Minibinder design against a Petroclostridium DUF2935 protein

The target is a DUF2935 domain-containing protein from Petroclostridium.

Target sequence: MFCYTMLTDIGCALRELDMWTEISKEHPVFIKNVAKLSNIDLPKELIEKLDMINRHFESLHQAVKELMRQQQYGGMGWITYPPMMQVRNLVETFLQYDMNFINVLKQVQNYGKENKVWQTLIEHIMQEQEYMYRLFVTLKNQMNVMR

Starting binder sequence: MENRKEKNKIYKRLIFFLIDIVNQLRLEGLSEAADKFYEEDGEQFKKDVKEAVEKGDEEKILTLLKEILEKFQEILDESR

Folding the sequences together gives this model.
């Protein structure tokens, strides 16, 4: 955790995005794999939604990594990008993807109700995605004040 | 075979998952159990996952994941 709930500079928000997009892109894969091991038959529609969520967060993760690479490759100093706007746009995209993922997780949770290990996994993932949502809402609000 | 970068990503993700569930135990107020879990089950998981990822043994990776989740759930159940 790089900013916790306090935006110290725009770079900490970018580091939070890097970590949390990497985690979020892998969660749909873990869900599918554990469902298979646990003999939980998720409907094809939910599997397709999980695949889409994986692709969305993967794309976002790559966008975050590209922006981080651009920042590290500091240049002449007087030519500047407006990184606040770019980072804010990435945060907004994360929030949209995360809200959708949380809604899908609520649907996934309806399956395998008798399997305690499965329910523990889904609850853990949902709690973590909800934490990310609150974190990035807080960071977004702090970015708006700093403008 | 030529996917050393991919194997490193898979390994890092599995280790991060381990760290993540250890931190969840701490957030639940179970810091002593979290430390014991990491030292006993977590260290073994890291060793076994490293070997399984290097061999590309997907079935073993999934089994290890299931096993560490089962232990995690056991700790939560004992605390509740």

All structures and binding effects described here come from computational prediction, not laboratory measurement.

Design 1. What is the predicted binding consequence of Arg13→Gln in the starting binder?

Result: Improvement. The starting binder cannot be placed reliably on the target, but with Gln13 in its first helix it docks, resting this side chain against target Phe30 and hydrogen bonding to target Asn33. A shorter, uncharged residue probably suits that partly hydrophobic spot better. This design becomes the template, the best so far, on which further mutations are made.

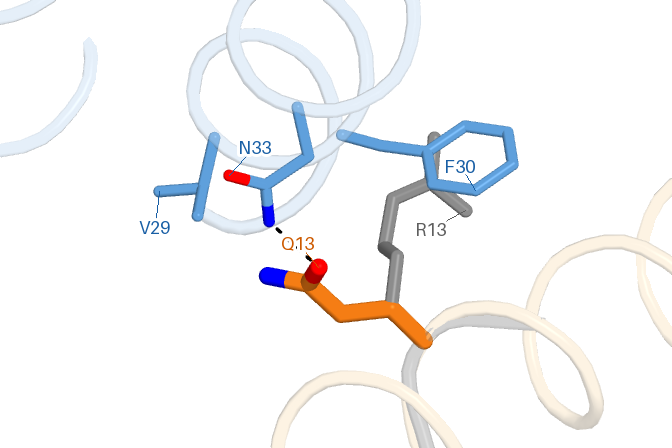
Arg13→Gln near target Val29, Phe30 and Asn33, with the old binder overlaid on the new pose, the old side chain gray, the new one orange and target residues blue. The close-ups each come from a single predicted structure, whose polar contacts are dashed; only those that persist from model to model count as bonds in the text.

Design 2. Should Gln13→His/Leu62→Phe go into an affinity-maturation round?

Result: No; it is predicted to undermine binding. The template uses Gln13 against target Phe30 and Asn33, and Leu62, in its third helix, against target Leu37. With rigid rings at both positions, the docking becomes uncertain. Either ring might fit poorly.

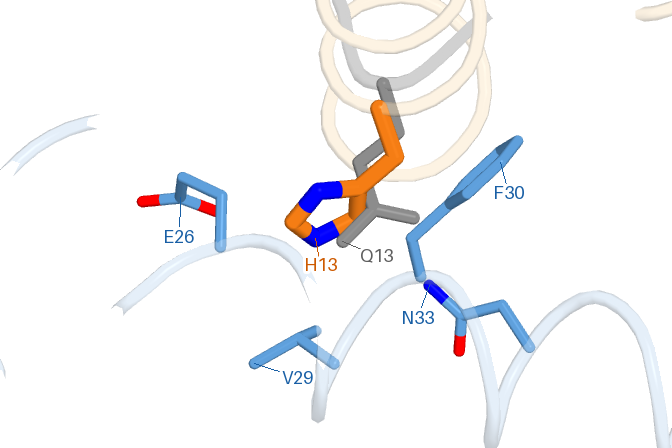
Gln13→His beside target Glu26, Val29, Phe30 and Asn33.

Design 3. If the template acquires Asp20→Leu/Ile21→Leu, which way is binding expected to move?

Result: Downward, most likely, and no dependable complex emerges. In the first helix, Asp20 hydrogen bonds to target His27 and His124, while Ile21 leans on that same His124. Leucine cannot make those bonds, which may outweigh removing a negative charge near target Glu128. The change at 21 could also contribute.

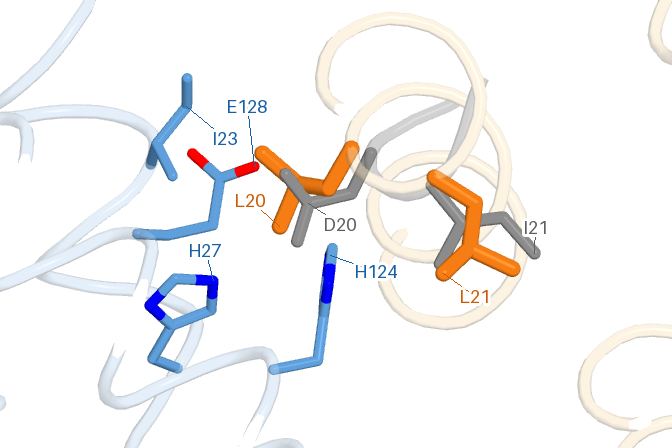
Asp20→Leu/Ile21→Leu with target Ile23, His27, His124 and Glu128.

Design 4. Is Leu14→Lys/Asp20→Glu predicted to improve binding, or is it a liability?

Result: It is a predicted liability, leaving the binder's placement unresolved. Glutamate keeps the acidic group that Asp20 offers the target histidines. Lysine, however, puts a charge where first-helix Leu14 lies against target Phe30, making it the likelier cause on chemical grounds.

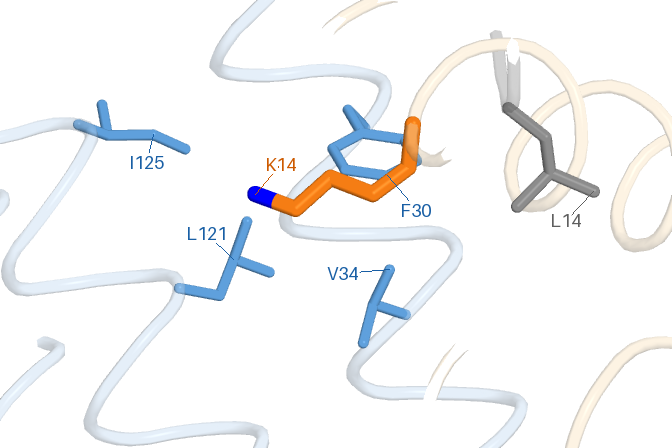
Leu14→Lys, overlaid on the template's pose, near target Phe30, Val34, Leu121 and Ile125.

Design 5. Is Asp20→Glu/Leu69→Ile expected to strengthen binding?

Result: No, it is probably neutral, and the template stays. Glu20 keeps the hydrogen bonds to target His27 and His124 and presses against His124 and the like-charged Glu128. In the third helix, Ile69 retains leucine's contact with target Thr120 and adds Val117. Meanwhile, binder Phe16 loses target Glu26 and binder Leu27 loses target Tyr131. That Glu20 is tolerated here points further toward Lys14 as the problem in design 4.

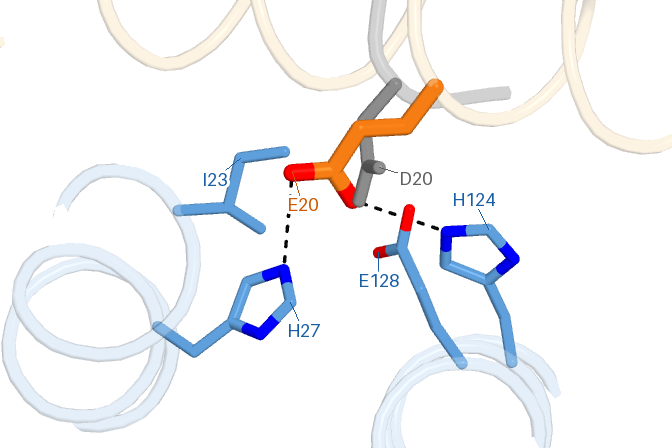
Asp20→Glu among target Ile23, His27, His124 and Glu128.

Design 6. What verdict describes the predicted effect of Gln13→His alone on binding?

Result: Decline. Histidine is enough by itself to unsettle the docking, so design 2 says little about Phe62. The stiff ring probably cannot copy the way flexible glutamine lies along target Phe30 while reaching Asn33.

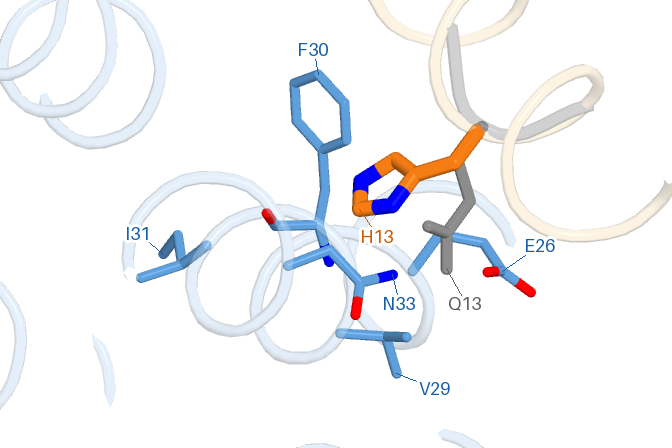
Gln13→His, overlaid on the template's pose, near target Glu26, Phe30 and Asn33.

Design 7. Does Glu2→Arg/Val22→Thr/Gln73→Val belong in an affinity-maturation round?

Result: It is optional; predicted binding seems unaffected, and the template is unchanged. Binder position 2, in a loop, and position 22, in the first helix, make no lasting target contact before or after. Position 73, in the third helix, only grazes target Thr120 as either residue.

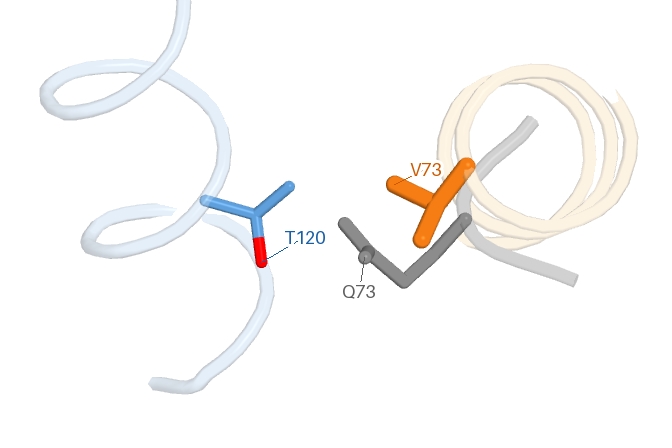
Gln73→Val near target Thr120.

Design 8. Suppose the template gains Gln13→Trp/Phe16→Thr/Glu58→Trp. Where does predicted binding go?

Result: Sharply downward, with no credible docked arrangement. Tryptophan may crowd the sites where Gln13 meets target Phe30 and Asn33 and where third-helix Glu58 meets target Leu37. Threonine also removes the first-helix ring that covers target Ile23 and Glu26. The blame cannot be divided among them.

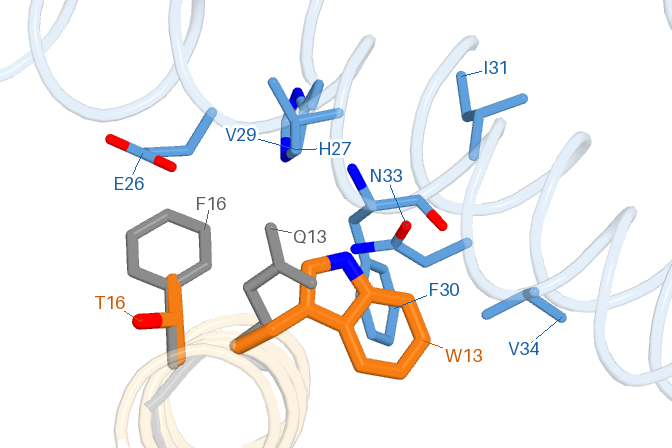
Gln13→Trp/Phe16→Thr, overlaid on the template's pose, near target Glu26, His27, Phe30 and Asn33.

Design 9. Would Phe16→Val/Leu62→Gly/Leu69→Tyr be expected to help binding or hinder it?

Result: It is a large predicted liability, and the binder finds no settled position. Valine offers less surface than Phe16 to target Ile23 and Glu26. Glycine removes the side chain touching target Leu37 and tends to destabilize helices. These losses could mask whatever tyrosine does in place of Leu69, beside target Thr120.

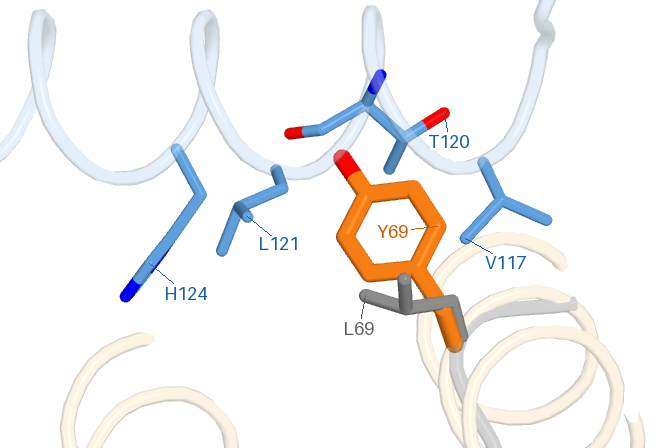
Leu69→Tyr, overlaid on the template's pose, near target Val117, Thr120, Leu121 and His124.

Design 10. Is Glu2→Arg/Gln13→Met/Gln24→Gly likely to strengthen predicted binding?

Result: Yes, likely, and this becomes the template. Met13 gives up glutamine's hydrogen bond and lies against both target Phe30 and Asn33. Gly24, in the first helix, drops the contact that Gln24 made with target His124, and Arg2 stays clear of the interface. A flexible, nonpolar side chain beside Phe30 is a plausible source of the gain, though this design does not isolate it.

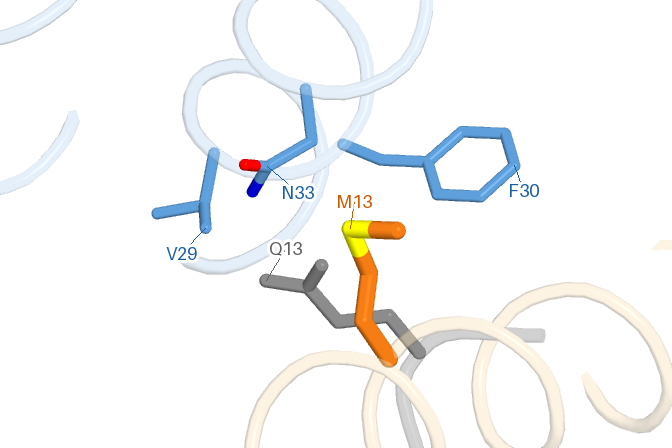
Gln13→Met beside target Val29, Phe30 and Asn33.

Design 11. Sum up the predicted binding consequence of Phe17→Thr/Leu62→Met.

Result: Decline. First-helix Phe17 spans target Phe30 and Leu121, whereas threonine reaches only Phe30. Met62 preserves leucine's contact with target Leu37. Elsewhere, binder Ile21 and Glu58 lose their respective contacts with target His124 and Leu37, and binder Leu69 shifts from target Thr120 to Val117. Losing the bridging ring is the more probable cause.

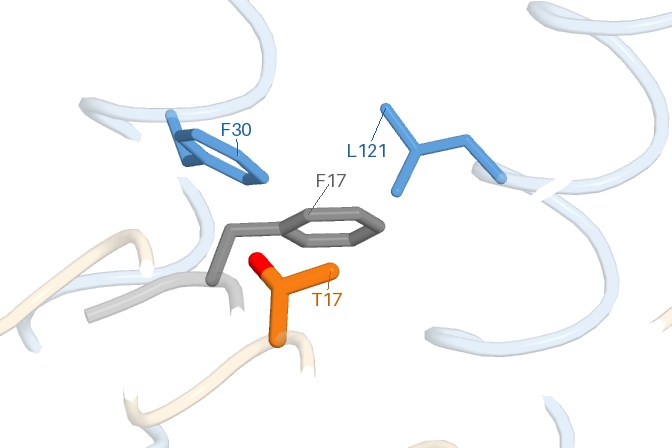
Phe17→Thr with target Phe30 and Leu121.

Design 12. Should affinity maturation take up Phe16→His/Phe17→Val/Asp20→Val?

Result: No; it seems to undermine predicted binding severely, and the complex is no longer well defined. Together, these mutations replace the ring over target Ile23 and Glu26 with a more polar one, shrink the bridge between target Phe30 and Leu121, and remove the acid that bonds to target His27 and His124.

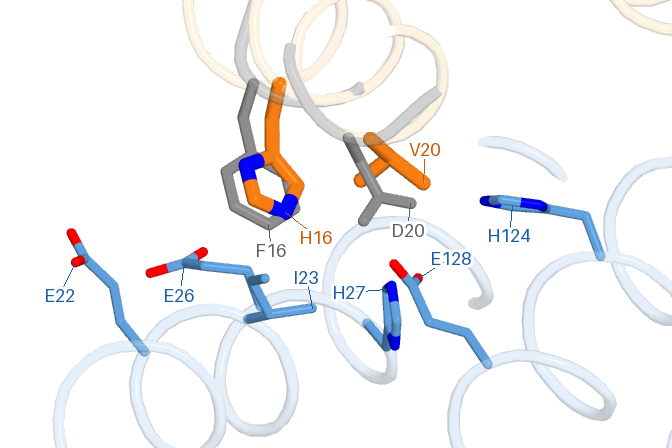
Phe16→His/Asp20→Val, overlaid on the template's pose, near target Ile23, Glu26, His27 and His124.

Design 13. With Lys9→Arg/Leu27→Ala/Glu58→Asp added to the template, which direction would modelled binding take?

Result: Upward, most likely, and all three mutations are carried forward. Lys9, in the first helix, has no stable partner, but Arg9 hydrogen bonds to target Asn33. Farther along that helix, Ala27 touches target Trp20 where leucine touched Tyr131. Asp58 stays against target Leu37. Binder Phe16 also gains target His27, while binder Ile21 loses target His124. The new bond or a slightly different seating could explain the improvement.

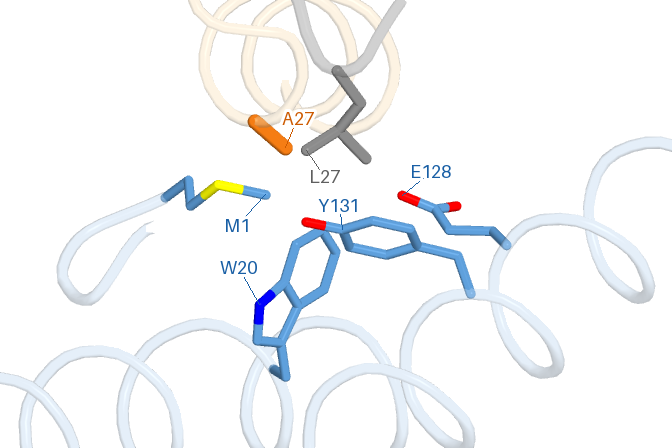
Leu27→Ala near target Met1, Trp20, Glu128 and Tyr131.

Design 14. Is Lys66→Ile/Leu69→Tyr a predicted asset or a liability for binding?

Result: It improves predicted binding and becomes the template. In the third helix, Lys66 touches target Val117, while Ile66 covers both Val117 and Thr120, plausibly a better match for their methyl groups. Tyr69 meets target Thr120 and His124, as leucine does in the preceding template, but with a broader, aromatic face. Its presence here suggests that the other mutations drove the decline in design 9.

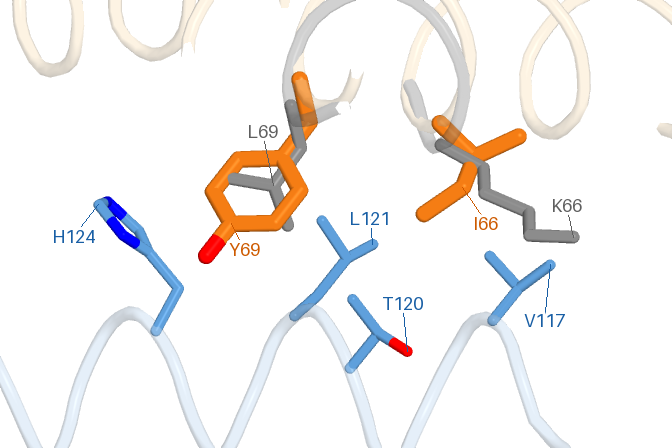
Lys66→Ile/Leu69→Tyr along target Val117, Thr120, Leu121 and His124.

Design 15. Is Met13→Gln/Thr63→Gln predicted to strengthen binding?

Result: No, the pair is expected to weaken it. Met13 rests on target Phe30 and Asn33. Gln13 instead touches target Val29 and Phe30 and hydrogen bonds to Glu26 and the Phe30 backbone. Position 63, in the third helix, has no steady target partner either way. Added hydrogen bonds need not pay off, perhaps because polar groups must shed water to form them.

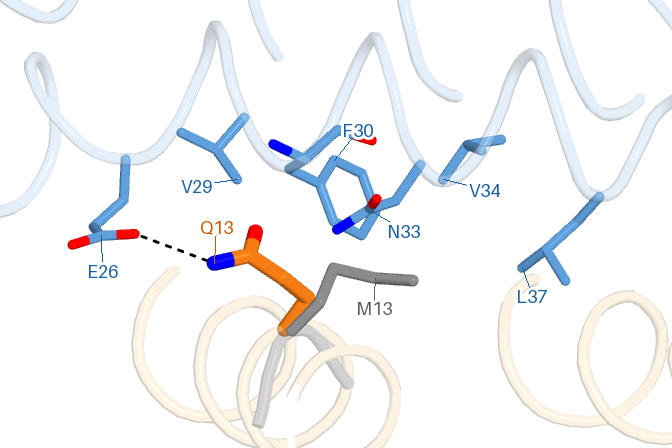
Met13→Gln among target Glu26, Val29, Phe30 and Asn33.

Design 16. What is the expected binding consequence of Met13→Gln/Leu65→Met/Tyr69→Leu?

Result: Decline, and a large one. The binder can no longer be positioned with confidence. Both Met13 and third-helix Leu65 contact target Phe30 in the template, so that residue's surroundings change from two sides just as the Tyr69 ring leaves target Thr120 and His124.

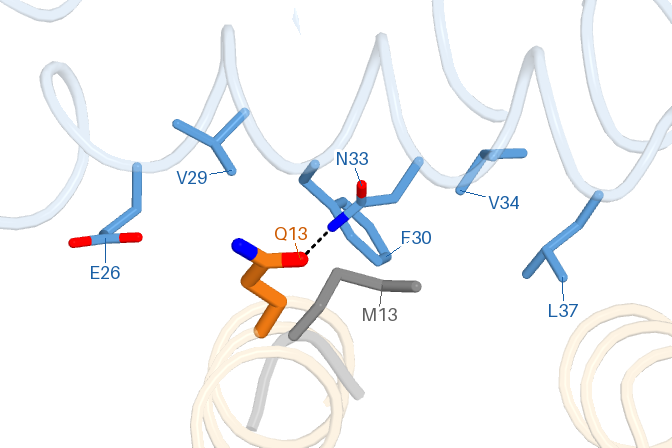
Met13→Gln near target Phe30, Asn33, Val34 and Leu37.

Design 17. Should Thr63→Gln alone enter an affinity-maturation round?

Result: It is optional; modelled binding is about the same, and the template keeps threonine. Neither side chain engages the target consistently. This points to Met13→Gln as the cause of the decline in design 15.

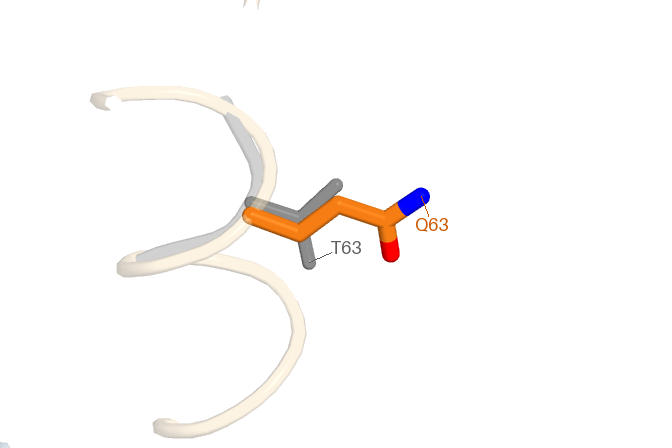
Thr63→Gln, with no target residue close enough to be drawn.

Design 18. If the template takes on Met13→Gln/Tyr69→Leu, how is binding expected to shift?

Result: Steeply downward. Gln13 keeps methionine's contact with target Phe30 but not Asn33. Leu69 touches target Leu121 instead of Thr120 and His124, and binder Ile66 also loses target Thr120. The drop exceeds that in design 15, suggesting that Tyr69 matters in its own right, perhaps by seating the third helix. A large decline evidently does not require the Met65 of design 16.

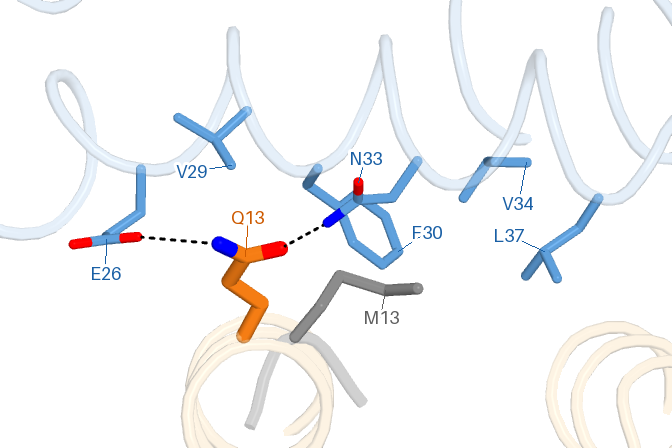
Met13→Gln near target Glu26, Val29, Phe30 and Asn33.

Design 19. Does Asn23→Tyr/Ile66→Leu improve predicted binding, or is it a liability?

Result: It improves predicted binding, and both mutations are kept. First-helix Asn23 only brushes target Met19 and Ile23, whereas tyrosine settles against these hydrophobic residues. Leu66 retains isoleucine's contacts with target Val117 and Thr120, while binder Leu62 gains target Val117 and binder Leu65 gains target Leu121. The ring, a better-seated third helix or both may be responsible.

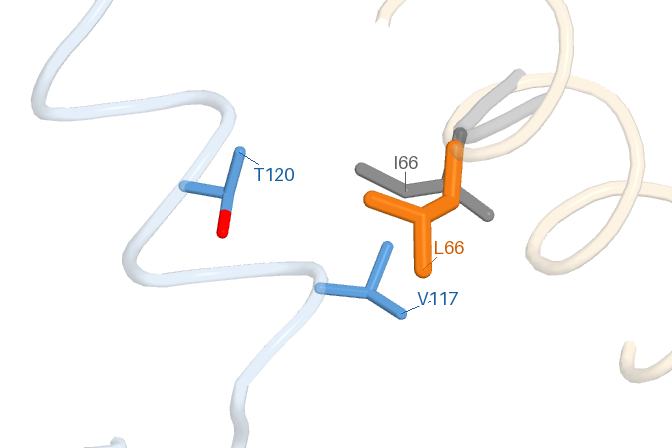
Ile66→Leu beside target Val117 and Thr120.

Design 19 is the best overall, with a confidently modelled interface and far better predicted binding than the starting binder.

Final binder sequence: MRNRKEKNRIYKMLIFFLIDIVYGLRAEGLSEAADKFYEEDGEQFKKDVKEAVEKGDDEKILTLLLEIYEKFQEILDESR

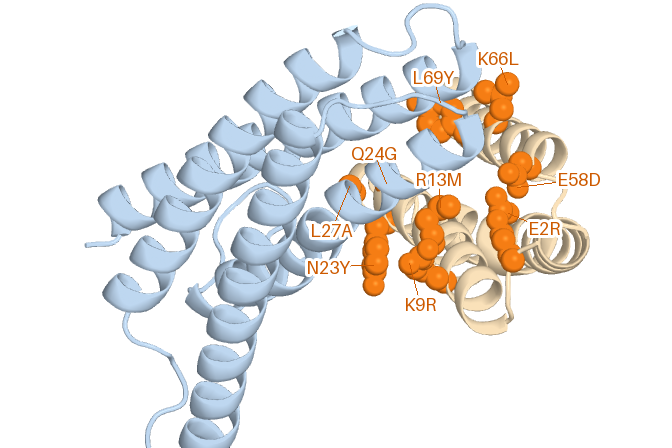
The whole final complex, with the target pale blue, the binder pale orange and side chains that differ from the start as orange spheres.

For this target, the predictions favor a largely hydrophobic face built from the binder's first and third helices. In the first, they favor flexible, nonpolar Met13 against target Phe30, Asn33 and Val34, with Phe16 over target Ile23, Glu26, His27 and Phe30, and Phe17 spanning target Phe30, Leu121 and His124. Position 20 appears to need an acid, Asp or Glu, to hydrogen bond with target His27 and His124 despite nearby Glu128. Binder Tyr23 covers target Met19 and Ile23, and small Ala27 ends up against target Tyr131.

In the third helix, the favored design places leucines at 62, 65 and 66 across target Phe30, Leu37, Ser38, Val117, Thr120 and Leu121. Binder Asp58 borders target Leu37, the Tyr69 ring lies on target Thr120 and His124, and binder Phe72 joins it at His124. Binder positions 2, 22, 63 and 73 appear tolerant of the changes tried.

The predictions argue against arginine or histidine at binder position 13, and against returning it to glutamine. On the less direct evidence of combined mutations, they also disfavor tryptophan at 13, a charge at 14, smaller or more polar residues at 16 and 17, a nonpolar residue at 20, glycine at 62 and removal of the ring at 69.